Target, a thioesterase family protein from Nocardiaceae: MAAPDEPEPRAEAFPALWPVPTRWADDDHYGHVDAVSYYSYFDTAINGWLMASTGLDVRRLPAIGIVTEASCRFVRELSFPDQLHVGLSVERIEVSDIVYALAVFREDAEGFLELSATGRFVHVYVDPDTRQPAPIPPEIRSAAMLLMFEVD

Starting design, a 91-residue minibinder: GGGKFFLSDHLTEEDKQEVADFLQQAADILANSDDIDVLQDTIEDLENLIEEFEKAAKKVELKSKEIQLFVTARQLLFQIKEKKAELEAAQ

Predicted starting complex, target first:
Amino acid sequence: MAAPDEPEPRAEAFPALWPVPTRWADDDHYGHVDAVSYYSYFDTAINGWLMASTGLDVRRLPAIGIVTEASCRFVRELSFPDQLHVGLSVERIEVSDIVYALAVFREDAEGFLELSATGRFVHVYVDPDTRQPAPIPPEIRSAAMLLMFEVD
Amino acid sequence: GGGKFFLSDHLTEEDKQEVADFLQQAADILANSDDIDVLQDTIEDLENLIEEFEKAAKKVELKSKEIQLFVTARQLLFQIKEKKAELEAAQ
Repeated sequence: MAAPDEPEPRAEAFPALWPVPTRWADDDHYGHVDAVSYYSYFDTAINGWLMASTGLDVRRLPAIGIVTEASCRFVRELSFPDQLHVGLSVERIEVSDIVYALAVFREDAEGFLELSATGRFVHVYVDPDTRQPAPIPPEIRSAAMLLMFEVD
Repeated sequence: GGGKFFLSDHLTEEDKQEVADFLQQAADILANSDDIDVLQDTIEDLENLIEEFEKAAKKVELKSKEIQLFVTARQLLFQIKEKKAELEAAQ
């Protein structure tokens, strides 16, 4: 929960940004990206970034990340064909858990980024066969640590 | 200022290419070099580049392409500092 008087997150404050296109199907009948699509943008960005950073297929690791909590706070609407960038940061890393702090930014026609939403995802790493908690794979942990540094 | 990088308030295409080439070189150094002096030189160049981005950001709002370069520079700086510290601890 953000403290009172905190400014909106800025794109340059995130350790990583992941480009995500909107899709025609993301819009509702009134021409606005529906709430479910924001969840997809966050999920795509987390897994895409982890796969790019590690060179590994996250789905084939000895422990896989399962989403156990997800939330989104909407600030400004989106519409197809907005170009998006998802800001990625990690709030906390535990033995089996990673907590992501996220944001969606819309790129305007001039190339500036404007906040559209903030989000929070919790990944719990589990053995894919038993579904019991398991330690975060070392490669994933190392990549997630890149997302923990703060920029003023 | 005697740093390697002096950036305009908005990166020109030439500036962006120069920064991108350097960031690729820094990534190659991270992957392939265990030479502490080379790592230190790269750290200093990355710190200069980041300082130039911070100066520019105080004057003008950065665009998405500039922010992507800035973010990449910060990640490489962190990783190269970690590698240098590990090598120093092993000495």

The site comprises the target's Ala11 to Ala16 stretch, His85, the strands and turn from Glu107 to Leu113, and a patch around Leu146. The binder meets it with helix 3 and the preceding loop. Structures and effects on binding all come from a prediction model, so they are plausible estimates and not measurements. Each design mutates the reference, the best binder so far, and is compared with it.

## Design 1: Val71Met

Binder Val71, in helix 3, rests against target Ala16. With methionine here, the design ranks lower. Met71 spreads over target Phe14, Pro15, Ala16 and Leu17, and binder His10 reaches target Phe112, but binder Ser64 and Gln68 lose their hydrogen bonds to target Glu107 and His85. The longer side chain probably nudges the helix out of position.

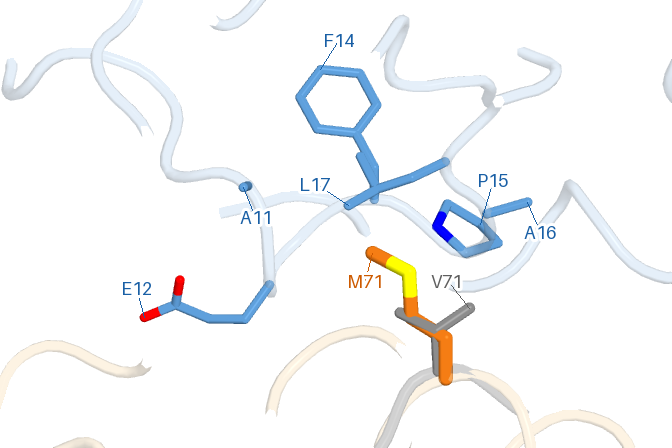
Val71Met, with the old side chain gray, the new one orange, and target residues including Phe14, Pro15, Ala16 and Leu17 blue. In every panel, a dashed line is a polar contact in that particular model; some don't hold up in repeat predictions, and the text doesn't count them.

## Design 2: Leu62Ile, Gln75Phe

Binder loop residue Leu62 grazes target Phe112, while Gln75 in helix 3 lies against target Pro15 and hydrogen-bonds to its backbone. The calculation disfavors the pair. Ile62 stays peripheral, and Phe75 leaves Pro15 for target Trp49 and Leu146. Giving up Pro15 may be the cost, though neither mutation is isolated.

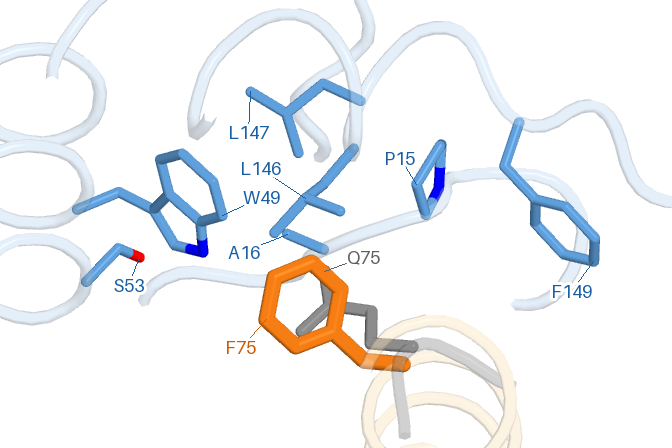
Gln75Phe with target Pro15, Trp49 and Leu146.

## Design 3: Lys63Asn, Ser64Gln

Binder Lys63 lies along the target's Glu110 to Phe112 turn, bonding to the Glu110 backbone. Binder Ser64, at the start of helix 3, hydrogen-bonds to target Glu107, touches Leu113 and pairs backbones with Gly111. Predicted binding is far worse. No reliable pose emerges, so the new contacts are unknown and the loss cannot be assigned to either mutation.

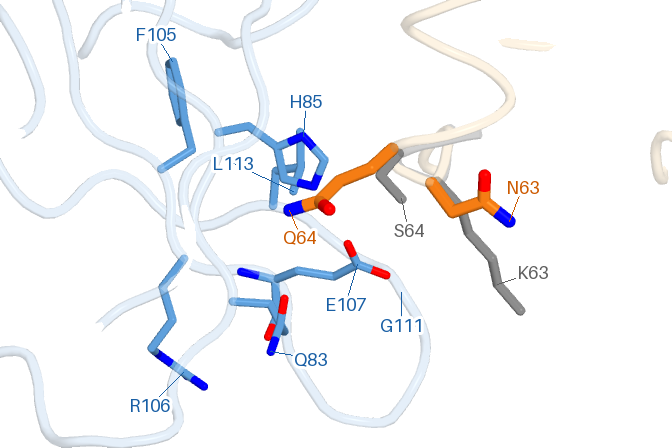
Lys63Asn and Ser64Gln laid onto the reference pose, near target His85, Glu107, Gly111 and Leu113.

## Design 4: Ser64Arg, Arg74Val

Binder Ser64 bonds to target Glu107. Farther along the helix, Arg74 bonds to the backbone of target Glu12 and Phe14 and touches Val151. This design ranks far lower and cannot be placed with confidence. Valine has no side-chain donor for those backbone bonds, a plausible cause, although position 64 changes too.

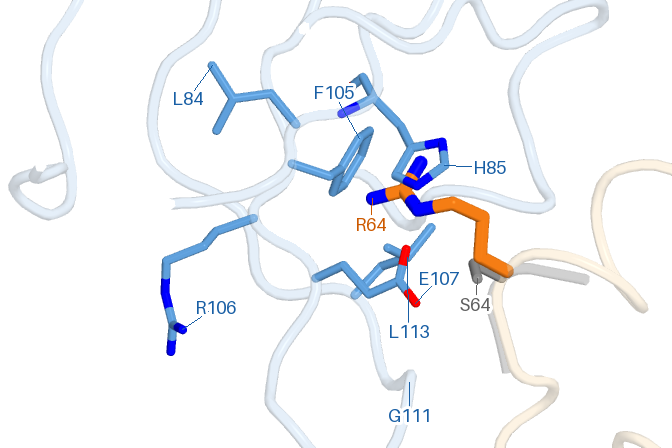
Ser64Arg superimposed on the reference pose, with target His85, Phe105, Glu107 and Leu113.

## Design 5: Gln75Met, Glu82Leu

Binder Gln75 touches and bonds to target Pro15, whereas Glu82, later in helix 3, has no stable partner. The calculation favors this design, which becomes the reference. Met75 gives up the hydrogen bond but spans target Pro15 and Leu146, and Leu82 just brushes Leu146. A flexible nonpolar chain seems suited to linking these hydrophobic residues, though either mutation could supply the gain.

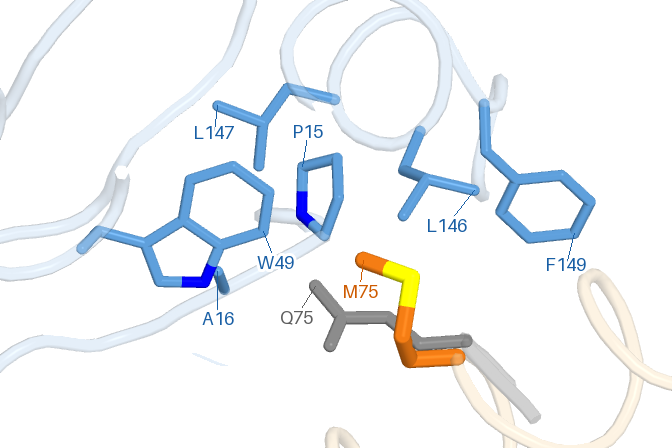
Gln75Met with target Pro15, Trp49 and Leu146.

## Design 6: Ser64His, Met75Val

In the new reference, binder Ser64 bonds to target His85 and Glu107, and Met75 bridges target Pro15 and Leu146. The double mutant is predicted to bind far worse, and its placement is uncertain. Valine may be too short for the bridge and is a poorer helix former, while a rigid ring may fit badly at 64.

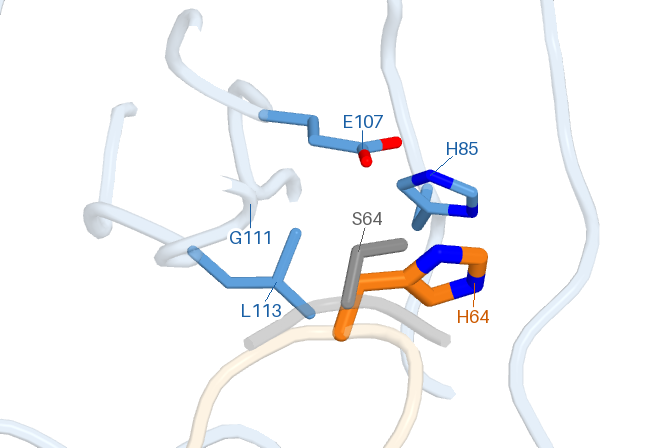
Ser64His with target His85, Glu107, Gly111 and Leu113.

## Design 7: Arg74Val, Phe78Trp

Binder Arg74 holds the backbone of target Glu12 and Phe14, and Phe78, one helical turn on, leans on target Leu146. The pair is strongly disfavored, with no trustworthy pose. Both designs containing Arg74Val fall far behind, which casts suspicion on losing the arginine, but tryptophan's bulk may also contribute.

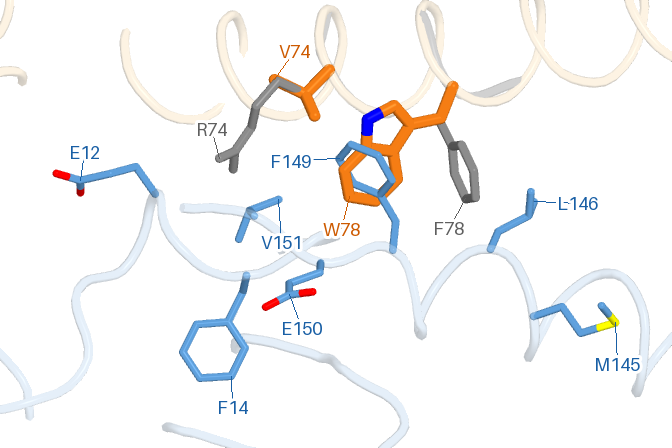
Arg74Val and Phe78Trp laid onto the reference pose, with target Glu12, Phe14, Leu146 and Val151.

## Design 8: Glu61Ile, Phe70His

Binder loop residue Glu61 contacts target Phe112, and Phe70 in helix 3 covers target Glu12. The result ranks far lower. Ile61 keeps the Phe112 contact, but His70 has no lasting partner and the pose shifts. Binder Leu62, Ile67 and Met75 pick up target Glu12, Leu17 and Ala52, respectively. Meanwhile Ile67 leaves target Leu113, and binder Ser64 and Arg74 lose bonds to target His85 and Glu12. Phe70 may help seat the helix, though it is not tested alone.

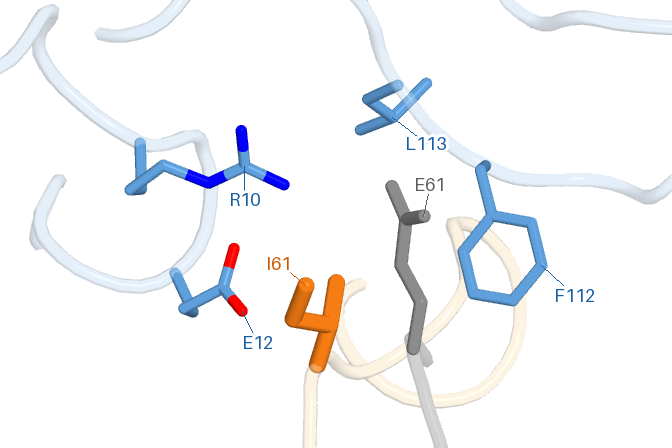
Glu61Ile with target Arg10, Glu12, Phe112 and Leu113.

## Design 9: Glu61Phe, Met75Trp

Binder Glu61 sits against target Phe112, and Met75 against target Pro15 and Leu146. The calculation strongly disfavors the two aromatics and gives no dependable pose to explain why. As in design 2, a large ring at 75 may fit poorly, but Glu61 is also replaced in design 8, so both positions remain suspect.

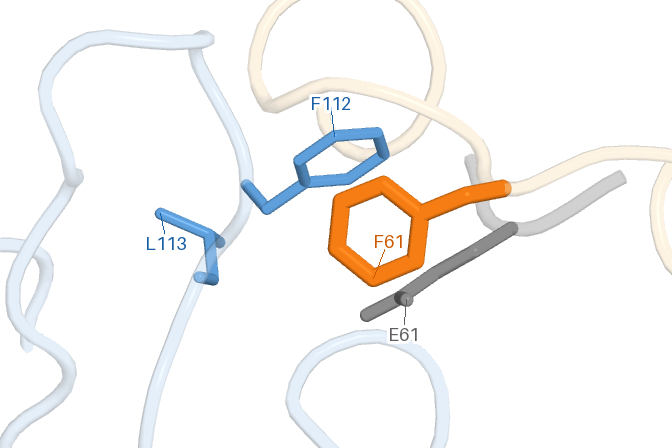
Glu61Phe overlaid on the reference pose, beside target Phe112 and Leu113.

## Design 10: Phe78Lys

Binder Phe78 touches only target Leu146. Lysine is predicted to bind better and is carried into the reference. Lys78 still lies against Leu146 and adds hydrogen bonds to the backbone of target Leu146 and Met148. Its carbon chain likely preserves the packing while its amine reaches carbonyls left exposed where the target helix ends.

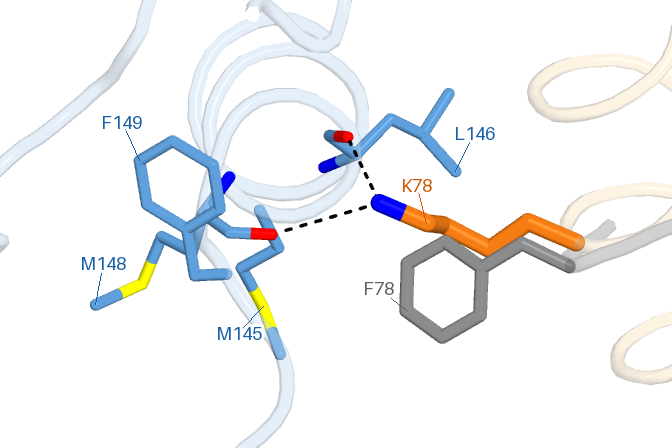
Phe78Lys with target Met145, Leu146, Met148 and Phe149.

## Design 11: Lys63Asn

Binder Lys63 follows the target's Glu110 to Phe112 turn and bonds to its backbone. The ranking is essentially unchanged, and the reference stays. Asn63 keeps target Gly111 and Phe112 but loses Glu110. Binder Ser64 gains a bond to the target Gly111 backbone, and Ile67 loses target Leu113. The lysine's bond appears dispensable, which points toward Ser64Gln, or the combination, as the trouble in design 3.

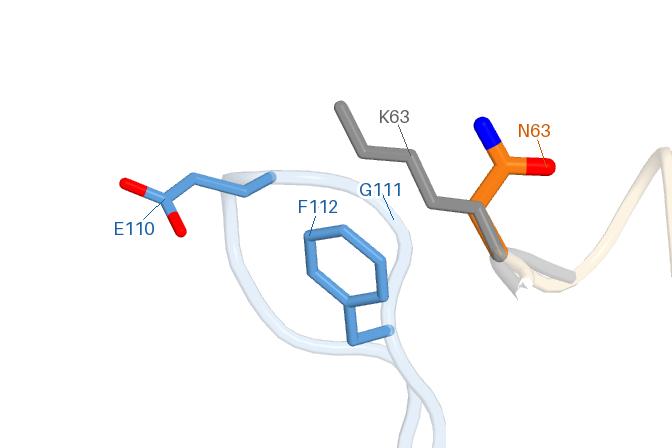
Lys63Asn with target Glu110, Gly111 and Phe112.

## Design 12: Leu62Ile, Lys78Tyr

Binder Leu62 skims target Phe112, and Lys78 bonds to the backbone of target Leu146 and Met148. This combination ranks lower. Ile62 remains marginal, and Tyr78 lies against target Leu146 and Phe149 without either bond. Binder Arg74 and Met75 gain contacts with target Val151 and Phe149. The added packing apparently cannot replace the lysine's bonds, though Leu62Ile, also present in design 2, may carry its own cost.

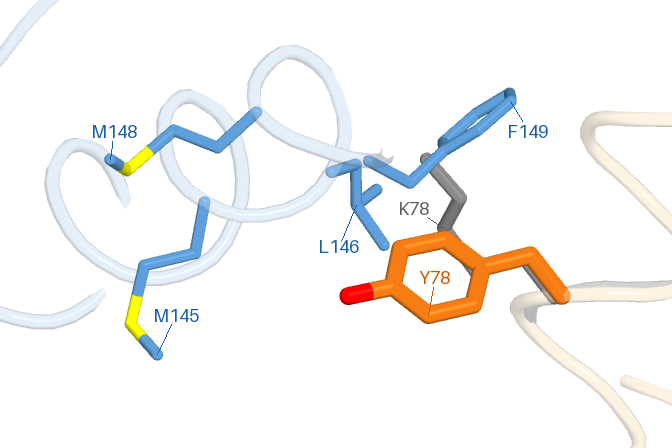
Lys78Tyr with target Leu146, Met148 and Phe149.

## Design 13: Ser64Arg, Ile67Val

Binder Ser64 bonds to target Glu107, and Ile67 in helix 3 nestles among target Ala11, Glu12 and Leu113. Predicted binding is about the same, so neither mutation is kept. Arg64 forms a salt bridge with target Glu107, touches His85 and Leu113, and retains the backbone bond to Gly111. Val67 keeps the isoleucine's partners. Position 64 can thus hold a long side chain, at least beside Val67, making Arg74Val the likelier problem in design 4.

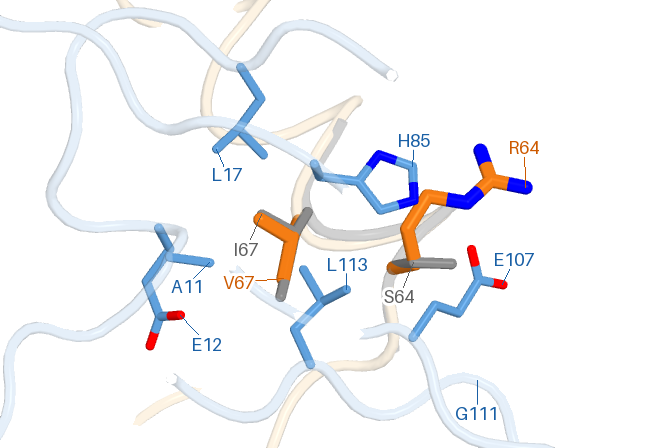
Ser64Arg and Ile67Val with target Ala11, Glu12, His85, Glu107 and Leu113.

## Design 14: Arg74Pro

Binder Arg74 bonds to the backbone of target Glu12 and Phe14. Proline is strongly disfavored. Pro74 makes no persistent contact, and binder Val71 loses target Ala16. Proline removes the hydrogen-bond donors and tends to distort helices, and both effects probably matter.

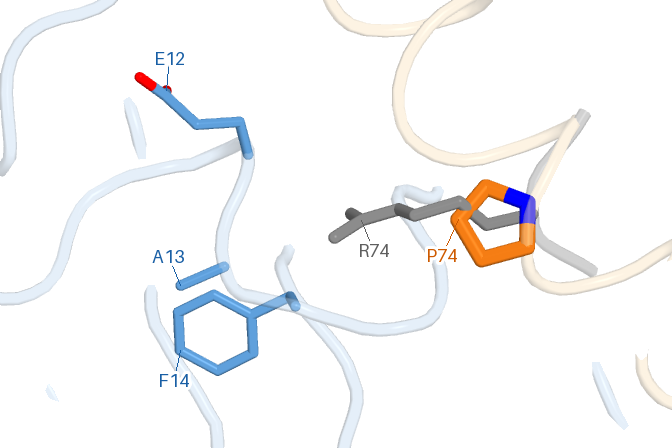
Arg74Pro with target Glu12, Ala13 and Phe14.

## Design 15: Asp15Glu, Gln68Tyr

Neither binder Asp15, in helix 1, nor Gln68, in helix 3, steadily contacts the target in this reference, although Gln68 bonds to target His85 in the starting design. The pair ranks higher and becomes the reference. Tyr68 lies across target Leu17, Pro19 and His85 and hydrogen-bonds to His85, while binder Lys63 loses its packing against target Glu110. Binder Glu15 still has no partner, so the tyrosine's ring and hydroxyl are the likelier source of the gain, though they are not isolated.

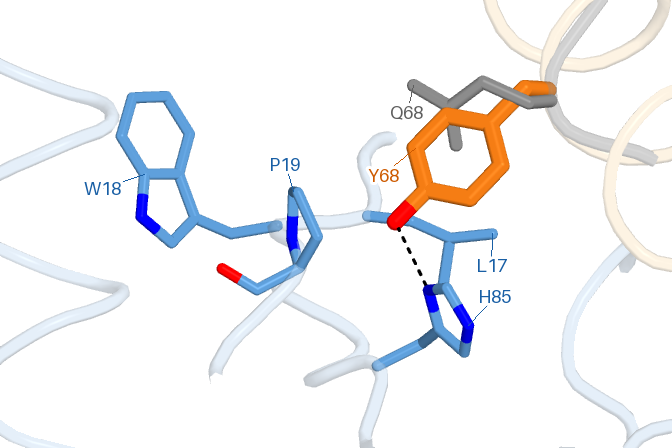
Gln68Tyr with target Leu17, Trp18, Pro19 and His85.

## Design 16: Leu62Ser, Ile67Arg

Binder Leu62 lightly touches target Phe112, and Ile67 sits among target Ala11, Glu12 and Leu113. The design is predicted to bind far worse, with no convincing pose. A long, charged arginine may not fit this partly nonpolar niche, and serine could separately loosen the binder's loop.

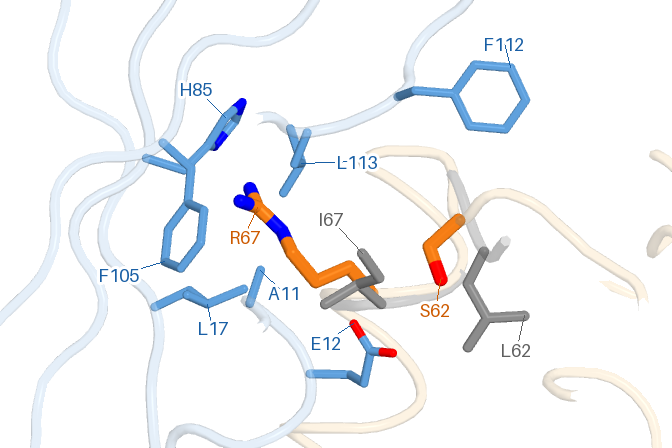
Leu62Ser and Ile67Arg laid onto the reference pose, with target Ala11, Glu12, Phe112 and Leu113.

## Design 17: Ile67His

Binder Ile67, which contacts target Ala11, Glu12 and Leu113, now changes alone. Histidine ranks lower. It keeps the same partners and binder Val71 gains target Leu17, but binder Ser64 and Lys78 lose their packing against target Leu113 and Leu146. A flat, polar ring probably seats the helix less well than isoleucine or valine.

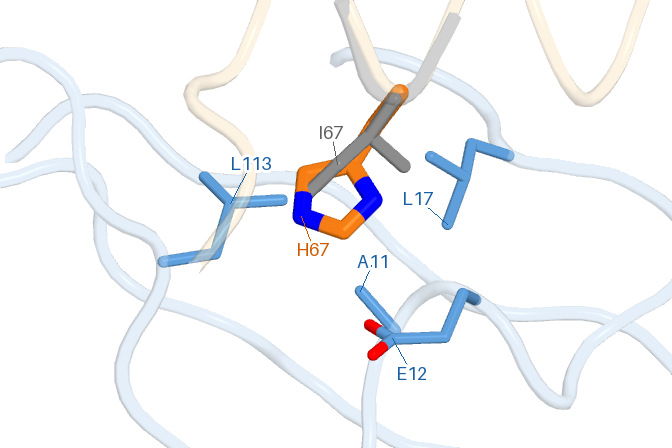
Ile67His with target Ala11, Glu12, Leu17 and Leu113.

## The final design

Design 15 is the best overall. It carries Asp15Glu, Gln68Tyr, Gln75Met, Phe78Lys and Glu82Leu, ranks far higher than the start, and has a confidently predicted interface.

Final sequence: GGGKFFLSDHLTEEEKQEVADFLQQAADILANSDDIDVLQDTIEDLENLIEEFEKAAKKVELKSKEIYLFVTARMLLKQIKLKKAELEAAQ

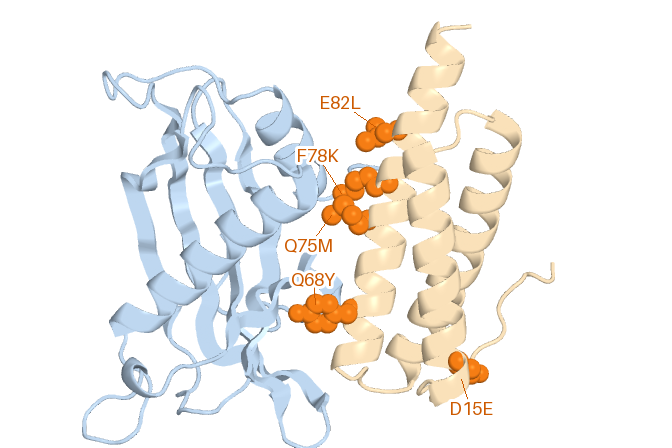
The final complex, with the target pale blue, the binder pale orange and side chains that differ from the start as orange spheres.

The predictions favor a helix that combines nonpolar packing with hydrogen bonds to the target's backbone. Single mutations support long donors at two binder positions: Arg74 for target Glu12 and Phe14, and Lys78 for target Leu146 and Met148. They also support modest aliphatic side chains, Ile67 by target Ala11 and Leu113, and Val71 on target Ala16. Paired mutations suggest tyrosine at 68 for target Leu17, Pro19 and His85, flexible methionine at 75 between target Pro15 and Leu146, and keeping Phe70 over target Glu12. Binder position 64 does best with a partner for target Glu107, either serine or, alongside Val67, arginine, while position 63 tolerates asparagine.

The calculation disfavors proline at 74, methionine at 71 and histidine at 67. On the less certain evidence of pairs, it also argues against valine at 74 or 75, aromatics at 75, tyrosine or tryptophan at 78, arginine at 67, glutamine or histidine at 64, and hydrophobic replacements for binder Glu61.